Interviewer: Which surface does the binder cover? The target is a bifunctional inhibitor/plant lipid transfer protein/seed storage helical domain-containing protein from Pentapetalae, possibly just one domain of it.

Target sequence: MMVTGQMGCRGDMQGLITQCAVYVQKGTPMAHPSEACCKAVRTVDIPCVCLRLSKEIEQIVDMDKVFHLASSCGRPLAHGTKCGSSKVP

Starting binder, a 69-residue minibinder: SILEKILKELRAAKTPVELMKVLKKYALYYLKKGDKEAKRIYKEIRRVFAEHMMKLLEELEKKKKKKKQ

Predicted structure:
Amino acid sequence: MMVTGQMGCRGDMQGLITQCAVYVQKGTPMAHPSEACCKAVRTVDIPCVCLRLSKEIEQIVDMDKVFHLASSCGRPLAHGTKCGSSKVP
Amino acid sequence: SILEKILKELRAAKTPVELMKVLKKYALYYLKKGDKEAKRIYKEIRRVFAEHMMKLLEELEKKKKKKKQ
């Protein structure tokens, strides 16, 4: 079965949540993501996810850690890129 | 078992905020502990977390698309 994201975005969204959620929690130290997490990150349409990011999700994730995660997985977001209500520093 | 209690707590969360709190409570402990049993528990915690989160987020998207009942 082809996996489409819950937001209607391309990528393995369940895998992304399974492997990466622990790295983007608020109130925890910054950590380098696992290869399994980065594998999921490489499948995801990041611009699509950023456009559809809900306020509920922003409440539960640390957006600075999200940007760090993307960069650490080889998909750095350009300075000033809007993602949800945040901009990449 | 401790795993069954954790998974029940994950499934009992009614909002993404509650669910993330349960993940924070348990997941990093087992990740850092790192022995064979801890790795098994960590894997199951993440699997159930993702399944339930997908369900909760889908429910939220349905509510946003419905403006009235």

Designer: Its second and third helices cover the target's helical face from Gln14 to Val22, the loop from Gln25 to Thr28, and another helix carrying Glu56 and Ile60. All the structures and binding outcomes we discuss are computed, not measured.

Interviewer: The best design so far is our template, and substitutions are always in the binder. In M20Y/F49Q/M53K, Met20 starts against target Ile60, Phe49 against Ile17 and Ala21, and Met53 against both isoleucines. Is this mutant predicted to bind worse than the template?

Designer: Yes, far worse, with no reliable pose. Putting polar groups against this hydrophobic patch probably costs too much desolvation.

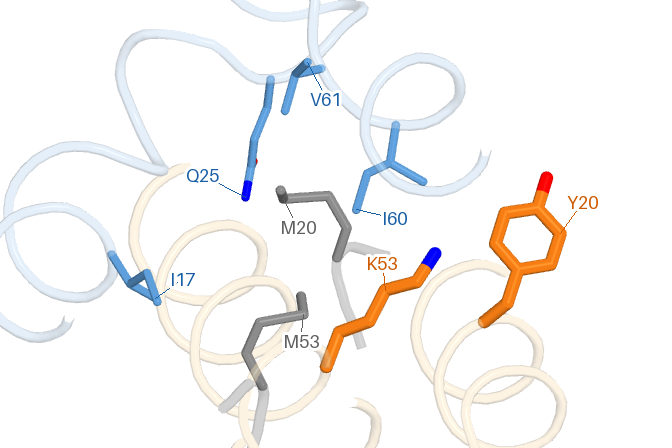
M53K and M20Y near target Ile17, Ile60 and Val61, with old side chains gray, new ones orange and target residues blue. Throughout, dashed lines are the polar contacts of just the one model drawn; the text goes by what most predictions agree on, which may be fewer bonds.

Interviewer: In M20L/E58R, Met20 again gives up its place on target Ile60, while Glu58 only grazes target Gln6. True or false: this would cost some binding.

Designer: True, the predicted loss is large, and no placement is convincing. Branched leucine may fit less well than flexible methionine, but the charge reversal could also be responsible.

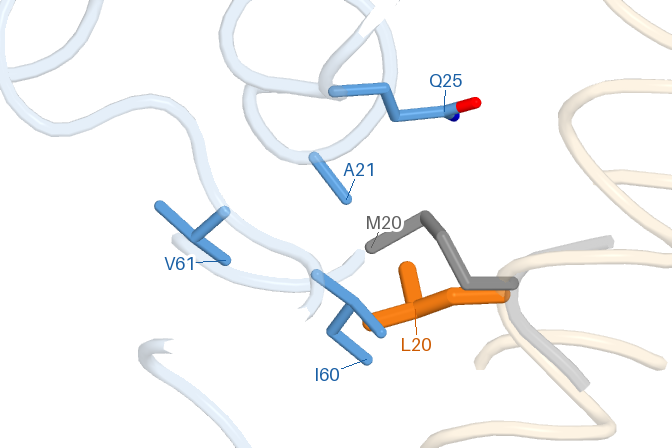
M20L beside target Ala21, Gln25, Ile60 and Val61.

Interviewer: Pro16 rests on target Ile60, and Ala50 on target Ile17 and Thr18. Does P16Y/A50Q improve binding?

Designer: No, predicted binding is much worse, and the docking becomes uncertain. Both side chains grow, which may hold the helices off the target.

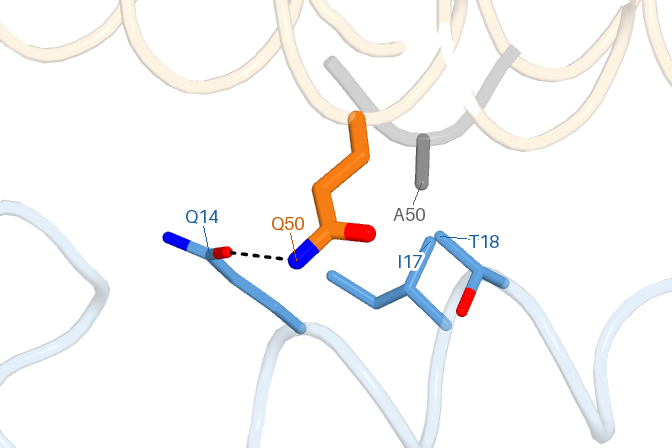
A50Q facing target Gln14, Ile17 and Thr18.

Interviewer: F49L/E58H/E61D replaces the ring on target Ile17 and Ala21, plus glutamates that skim target Gln6 and, for Glu61, Met7. True or false: it would favor binding.

Designer: False; it is strongly disfavored in the prediction, which finds no dependable pose. I suspect the loss of the ring, since the glutamates contribute little contact.

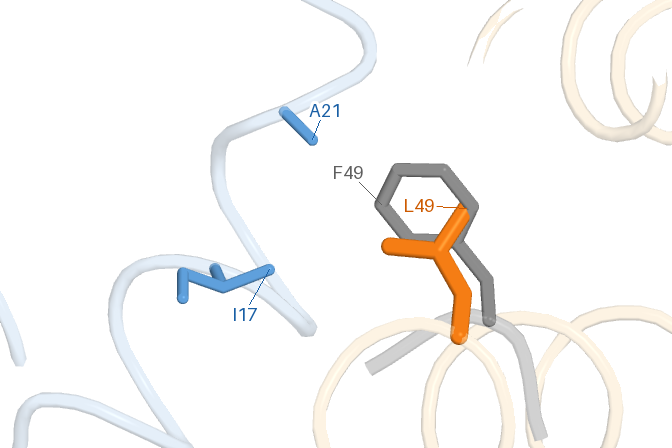
F49L next to target Ile17 and Ala21.

Interviewer: Arg46 packs against target Thr18 and hydrogen-bonds to Gln19, while Glu51 brushes target Gln14. Is R46L/E51L likely to strengthen binding?

Designer: No, it is predicted to weaken it. The leucines keep the contacts with Thr18 and Gln14, but the hydrogen bond goes. Binder Leu28 also leaves target Thr28, and binder Met54 leaves target Ile17. This polar edge may prefer a hydrogen-bonding partner.

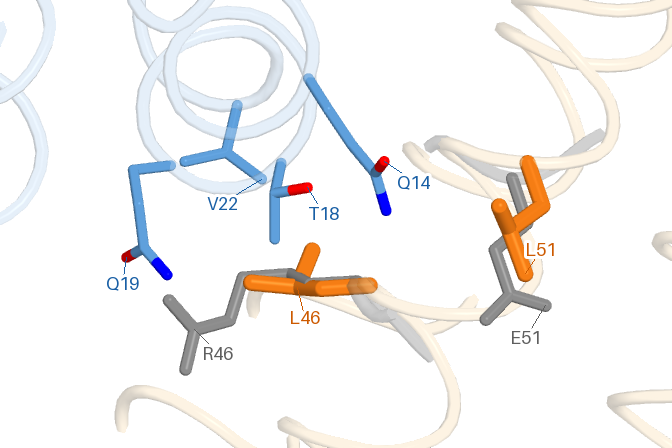
R46L and E51L near target Gln14, Thr18 and Gln19.

Interviewer: Leu23 lies against target Ala21 and Gln25. Would L23F/E51K, which also changes that glutamate by target Gln14, disrupt binding?

Designer: No, it enhances predicted binding and becomes the template. Phe23 keeps both contacts and reaches target Val22, while Lys51 has no steady partner. Binder Glu58 settles on target Gln6, and binder Lys24 loses target Thr28. The ring's wider hydrophobic coverage is the likelier cause, though it is not tested alone.

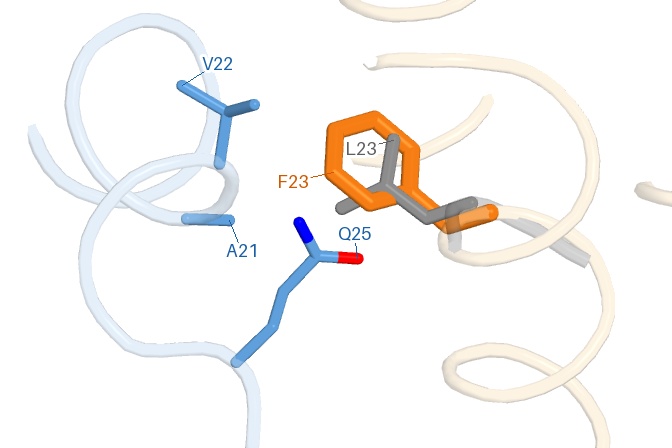
L23F against target Ala21, Val22 and Gln25.

Interviewer: A50K/L60E/K64M changes the alanine on target Ile17 and Thr18, along with Leu60, which packs against target Glu56, and Lys64, which forms a salt bridge to it. Is the mutant expected to bind worse?

Designer: Yes, far worse, with no trustworthy arrangement. It removes the bridge, puts an acid near an acid and may crowd position 50.

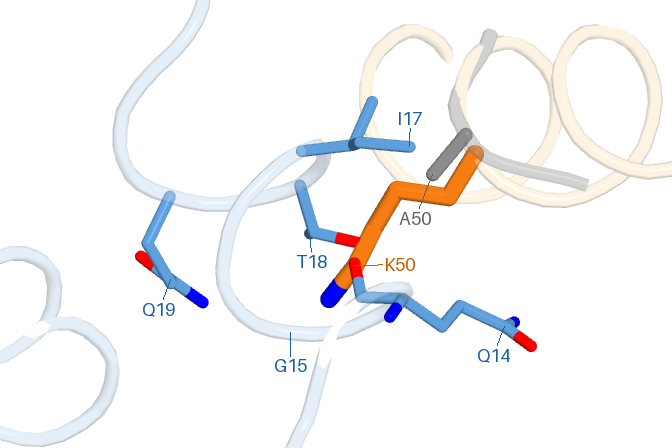
A50K, laid onto the earlier design's pose, near target Gln14, Ile17 and Thr18.

Interviewer: Phe23 covers target Ala21, Val22 and Gln25. Lys24 leans on Gln25 and hydrogen-bonds to the backbone of target Lys26. True or false: F23L/K24E would sacrifice binding.

Designer: True, the model loses a great deal and cannot settle on a pose. Leucine is tolerated at 23 in the starting design, so I suspect Glu24, whose carboxylate cannot donate a hydrogen bond to the loop.

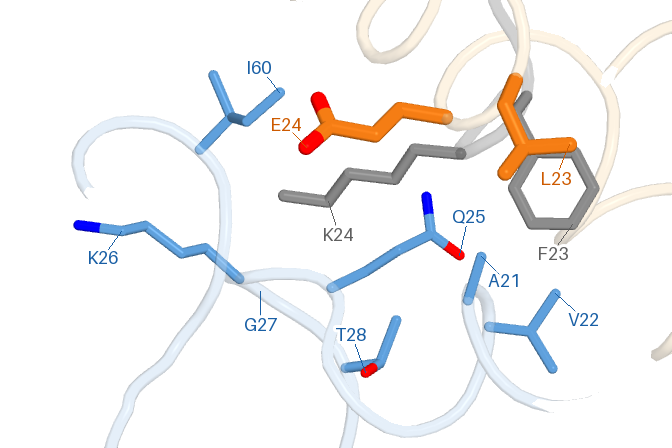
K24E and F23L near target Ala21, Val22, Gln25 and Lys26.

Interviewer: Glu58 now packs against target Gln6, which Glu61 just reaches. Does E58N/E61L improve binding?

Designer: No, it is predicted to make binding worse. Asn58 rests on target Thr4 instead, and Leu61 grazes the same residue. That shift does not clearly explain the decline.

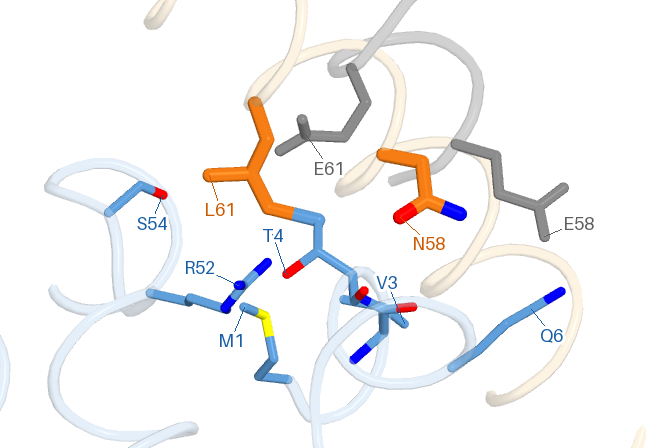
E58N and E61L near target Thr4 and Gln6.

Interviewer: K24P/A50K alters the lysine holding target Gln25 and Lys26, and the alanine on target Ile17 and Thr18. True or false: it would favor binding over the template.

Designer: False; predicted binding falls steeply, leaving no clear pose. Proline can distort the helix and cannot donate a hydrogen bond, and Lys50 may again be too bulky.

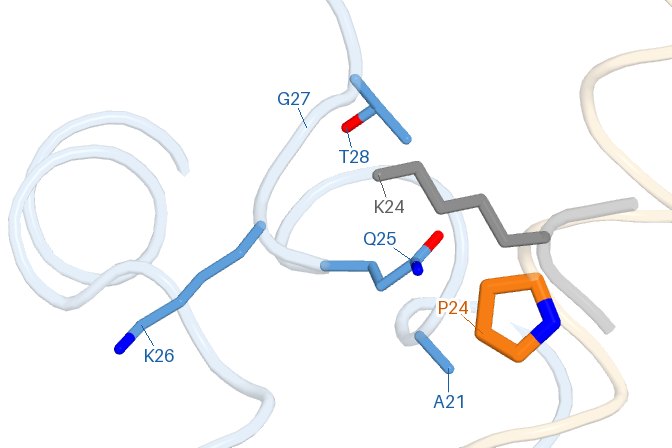
K24P beside target Gln25, Lys26, Gly27 and Thr28.

Interviewer: Take F23V/L28T/E58S. Phe23 spans target Ala21, Val22 and Gln25, Leu28 touches target Val22 and Thr28, and Glu58 meets target Gln6. Is this mutant predicted to strengthen binding?

Designer: No, predicted binding weakens greatly, and the binder's position is unresolved. Shorter side chains may leave Val22 uncovered, and beta-branched valine and threonine suit helices less well.

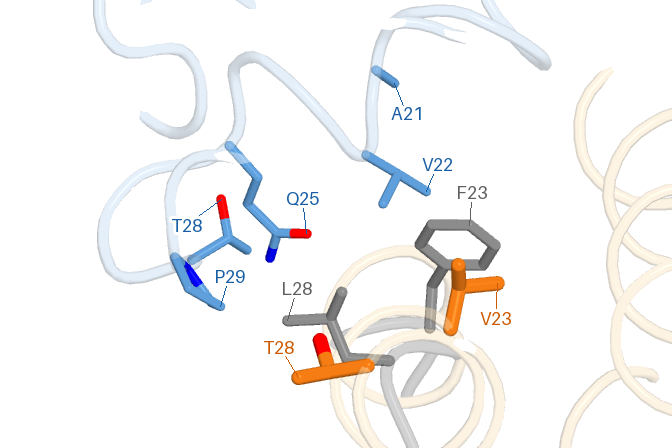
F23V and L28T near target Ala21, Val22, Gln25 and Thr28.

Interviewer: Would K24Q/Y42E disrupt binding? Lys24 holds target Gln25 and the Lys26 backbone, while Tyr42 lightly touches target Val22.

Designer: Yes, predicted binding is weaker. Gln24 preserves the lysine's contacts, but Glu42 has no lasting partner, and binder Leu28 comes off Val22. That suggests the cost lies in poorer packing around the valine.

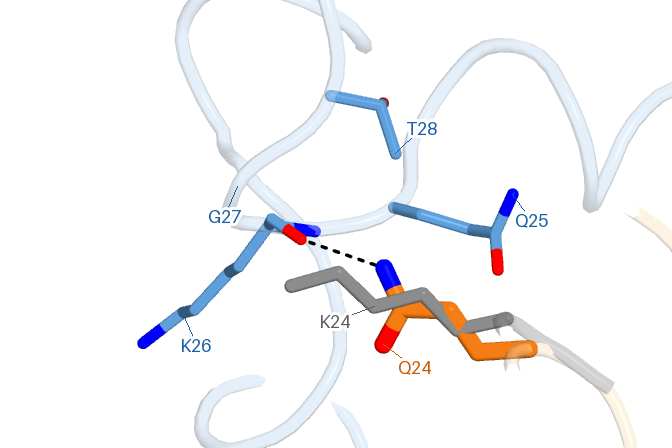
K24Q next to target Gln25, Lys26, Gly27 and Thr28.

Interviewer: K24E/L28G/E61Q changes that same lysine, the leucine on target Val22 and Thr28, and the glutamate skimming target Gln6. Is it a worse binder in the model?

Designer: Yes, much worse, without a credible pose. Glu24 again offers no side-chain donor, and glycine removes the leucine's packing, so either could be the cause.

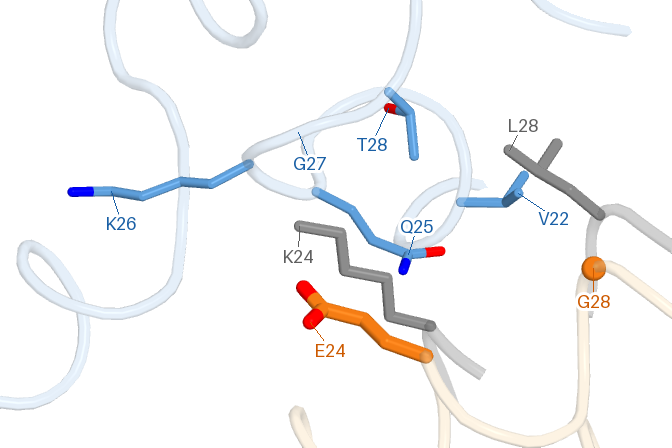
K24E and L28G near target Val22, Gln25, Lys26 and Thr28.

Interviewer: Leu28 contacts target Val22 and Thr28, Arg46 target Thr18 and Gln19, and Phe49 target Ile17 and Ala21. True or false: L28M/R46L/F49Y would cost binding.

Designer: True, heavily, and the prediction offers no firm docking. Tyrosine may bury a hydroxyl against nonpolar residues, while Leu46 again forfeits a hydrogen bond.

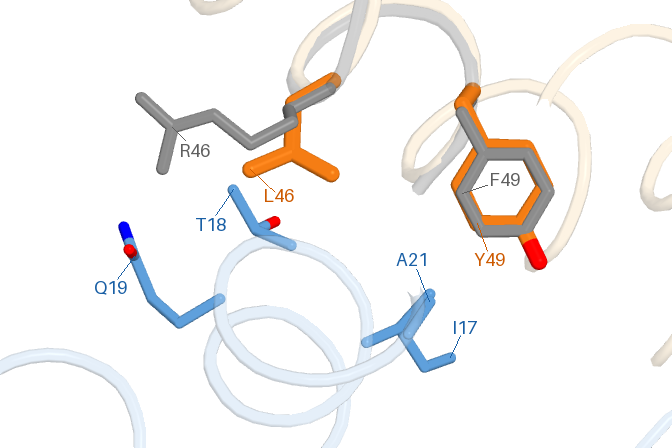
F49Y and R46L, laid onto the earlier design's pose, near target Ile17, Thr18, Gln19 and Ala21.

Interviewer: K24S/L28E/F49V replaces the lysine at the target's loop, the leucine on target Val22 and Thr28, and the ring on target Ile17 and Ala21. Does binding improve?

Designer: No, it is predicted to be far worse, with the pose in doubt. Serine and valine may be too short, and glutamate is a poor partner for Val22.

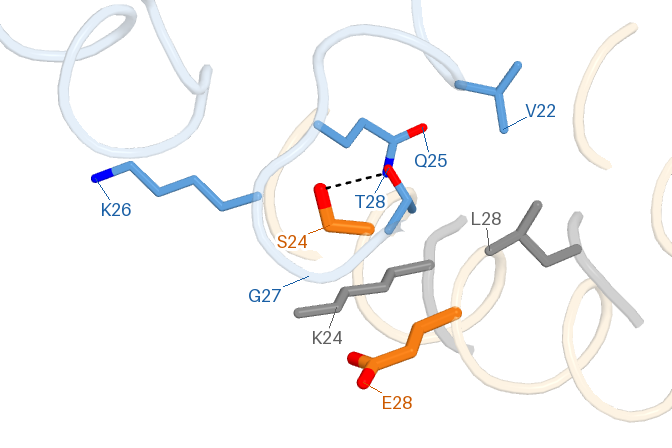
K24S and L28E near target Val22, Gln25, Lys26 and Thr28.

Interviewer: L28M/A50K changes the leucine on target Val22 and Thr28 and the alanine on target Ile17 and Thr18. True or false: binding would be favored.

Designer: False; the model strongly disfavors it and finds no secure placement. Every mutant with a larger residue at 50 has fared badly, suggesting little room there, though Met28 is not cleared.

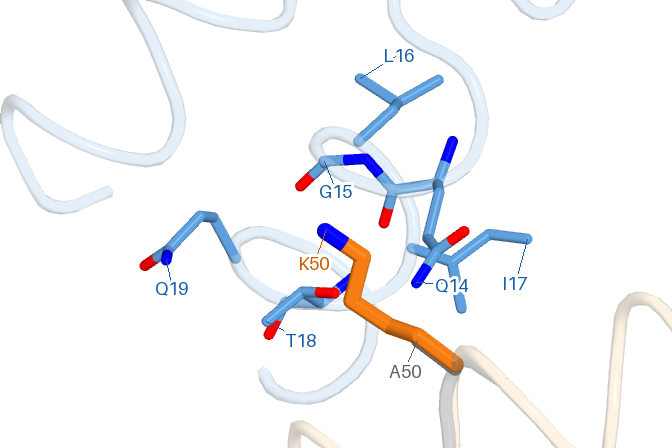
A50K, laid onto the earlier design's pose, facing target Gln14, Gly15, Ile17 and Thr18.

Interviewer: Leu31 and Tyr42 both graze target Val22, and Ala50 sits on target Ile17 and Thr18. Is L31K/Y42F/A50G likely to strengthen binding?

Designer: Yes, that is the prediction, and it becomes the template. Phe42 packs against Val22, although binder Leu28 loses that contact. Lys31 brushes target Val22 and Tyr23, and Gly50 skims target Gln14, Ile17 and Thr18. Binder Met53 settles against Ile17, and Met54 gains target Met13. Glycine may let the helices sit closer, and dropping the hydroxyl may suit Val22, but their effects cannot be separated.

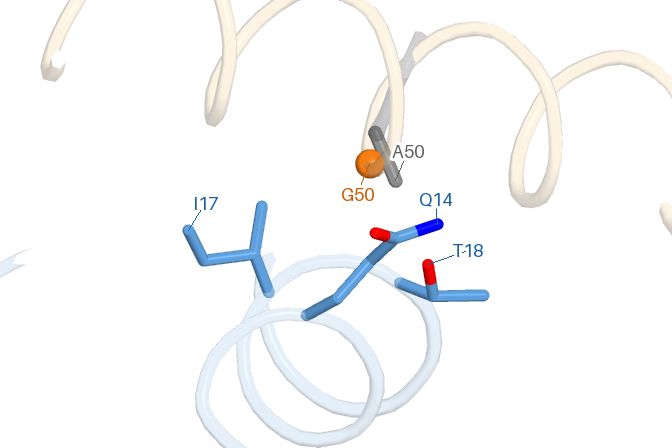
A50G facing target Gln14, Ile17 and Thr18.

Interviewer: Val17 rests on target Ile60, Lys32 has no steady contact, and Arg46 engages target Thr18 and Gln19. Would V17K/K32E/R46Q disrupt binding?

Designer: No, predicted binding improves, so these substitutions are kept. Lys17 still packs against Ile60, presumably through its hydrocarbon stem, and Glu32 stays clear. Gln46 keeps the Thr18 packing and trades the Gln19 hydrogen bond for one to the Thr18 backbone. Binder Leu28 regains target Val22. The new bond may help seat the helix, though no substitution can take sole credit.

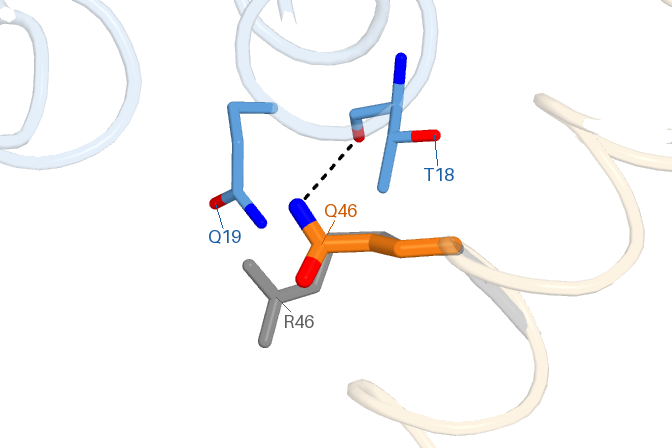
R46Q beside target Thr18 and Gln19.

Interviewer: Which design is best overall?

Designer: That last mutant, carrying V17K/L23F/L31K/K32E/Y42F/R46Q/A50G/E51K. It is predicted to bind far better than the starting design, with a confidently modelled interface.

Final sequence: SILEKILKELRAAKTPKELMKVFKKYALYYKEKGDKEAKRIFKEIQRVFGKHMMKLLEELEKKKKKKKQ

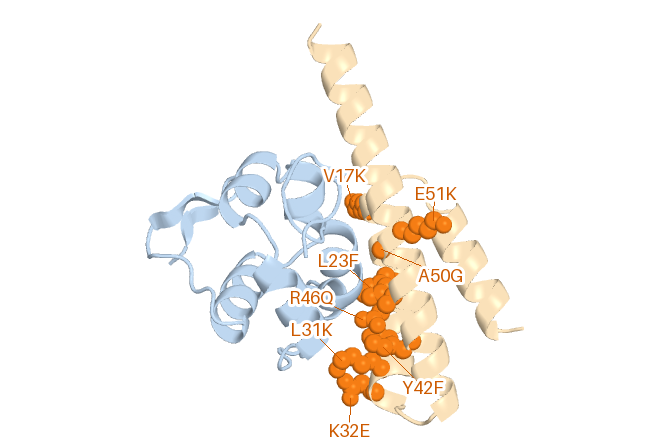
The final complex, with the target pale blue, the binder pale orange and side chains that differ from the start as orange spheres.

Interviewer: What does this target want from a binder?

Designer: The predictions favor hydrophobic cover for target Ile17, Ala21, Val22 and Ile60. The binder supplies it with phenylalanines at 23, 42 and 49, leucine at 28, and methionines at 20, 53 and 54. Position 50, facing target Ile17 and Thr18, does best in designs that keep it tiny.

Around that center, they favor long hydrogen-bond donors: binder Lys24 for the target's Lys26 backbone and Gln46 for its Thr18 backbone. Binder Leu60 and Lys64 meet target Glu56 with packing and a salt bridge.

They disfavor mutants with bulk at 50, an acid or proline at 24, leucine at 46, or smaller or more polar residues at 23, 28 and 49. Because every mutant combines substitutions, these patterns are firmer than the verdict on any one residue.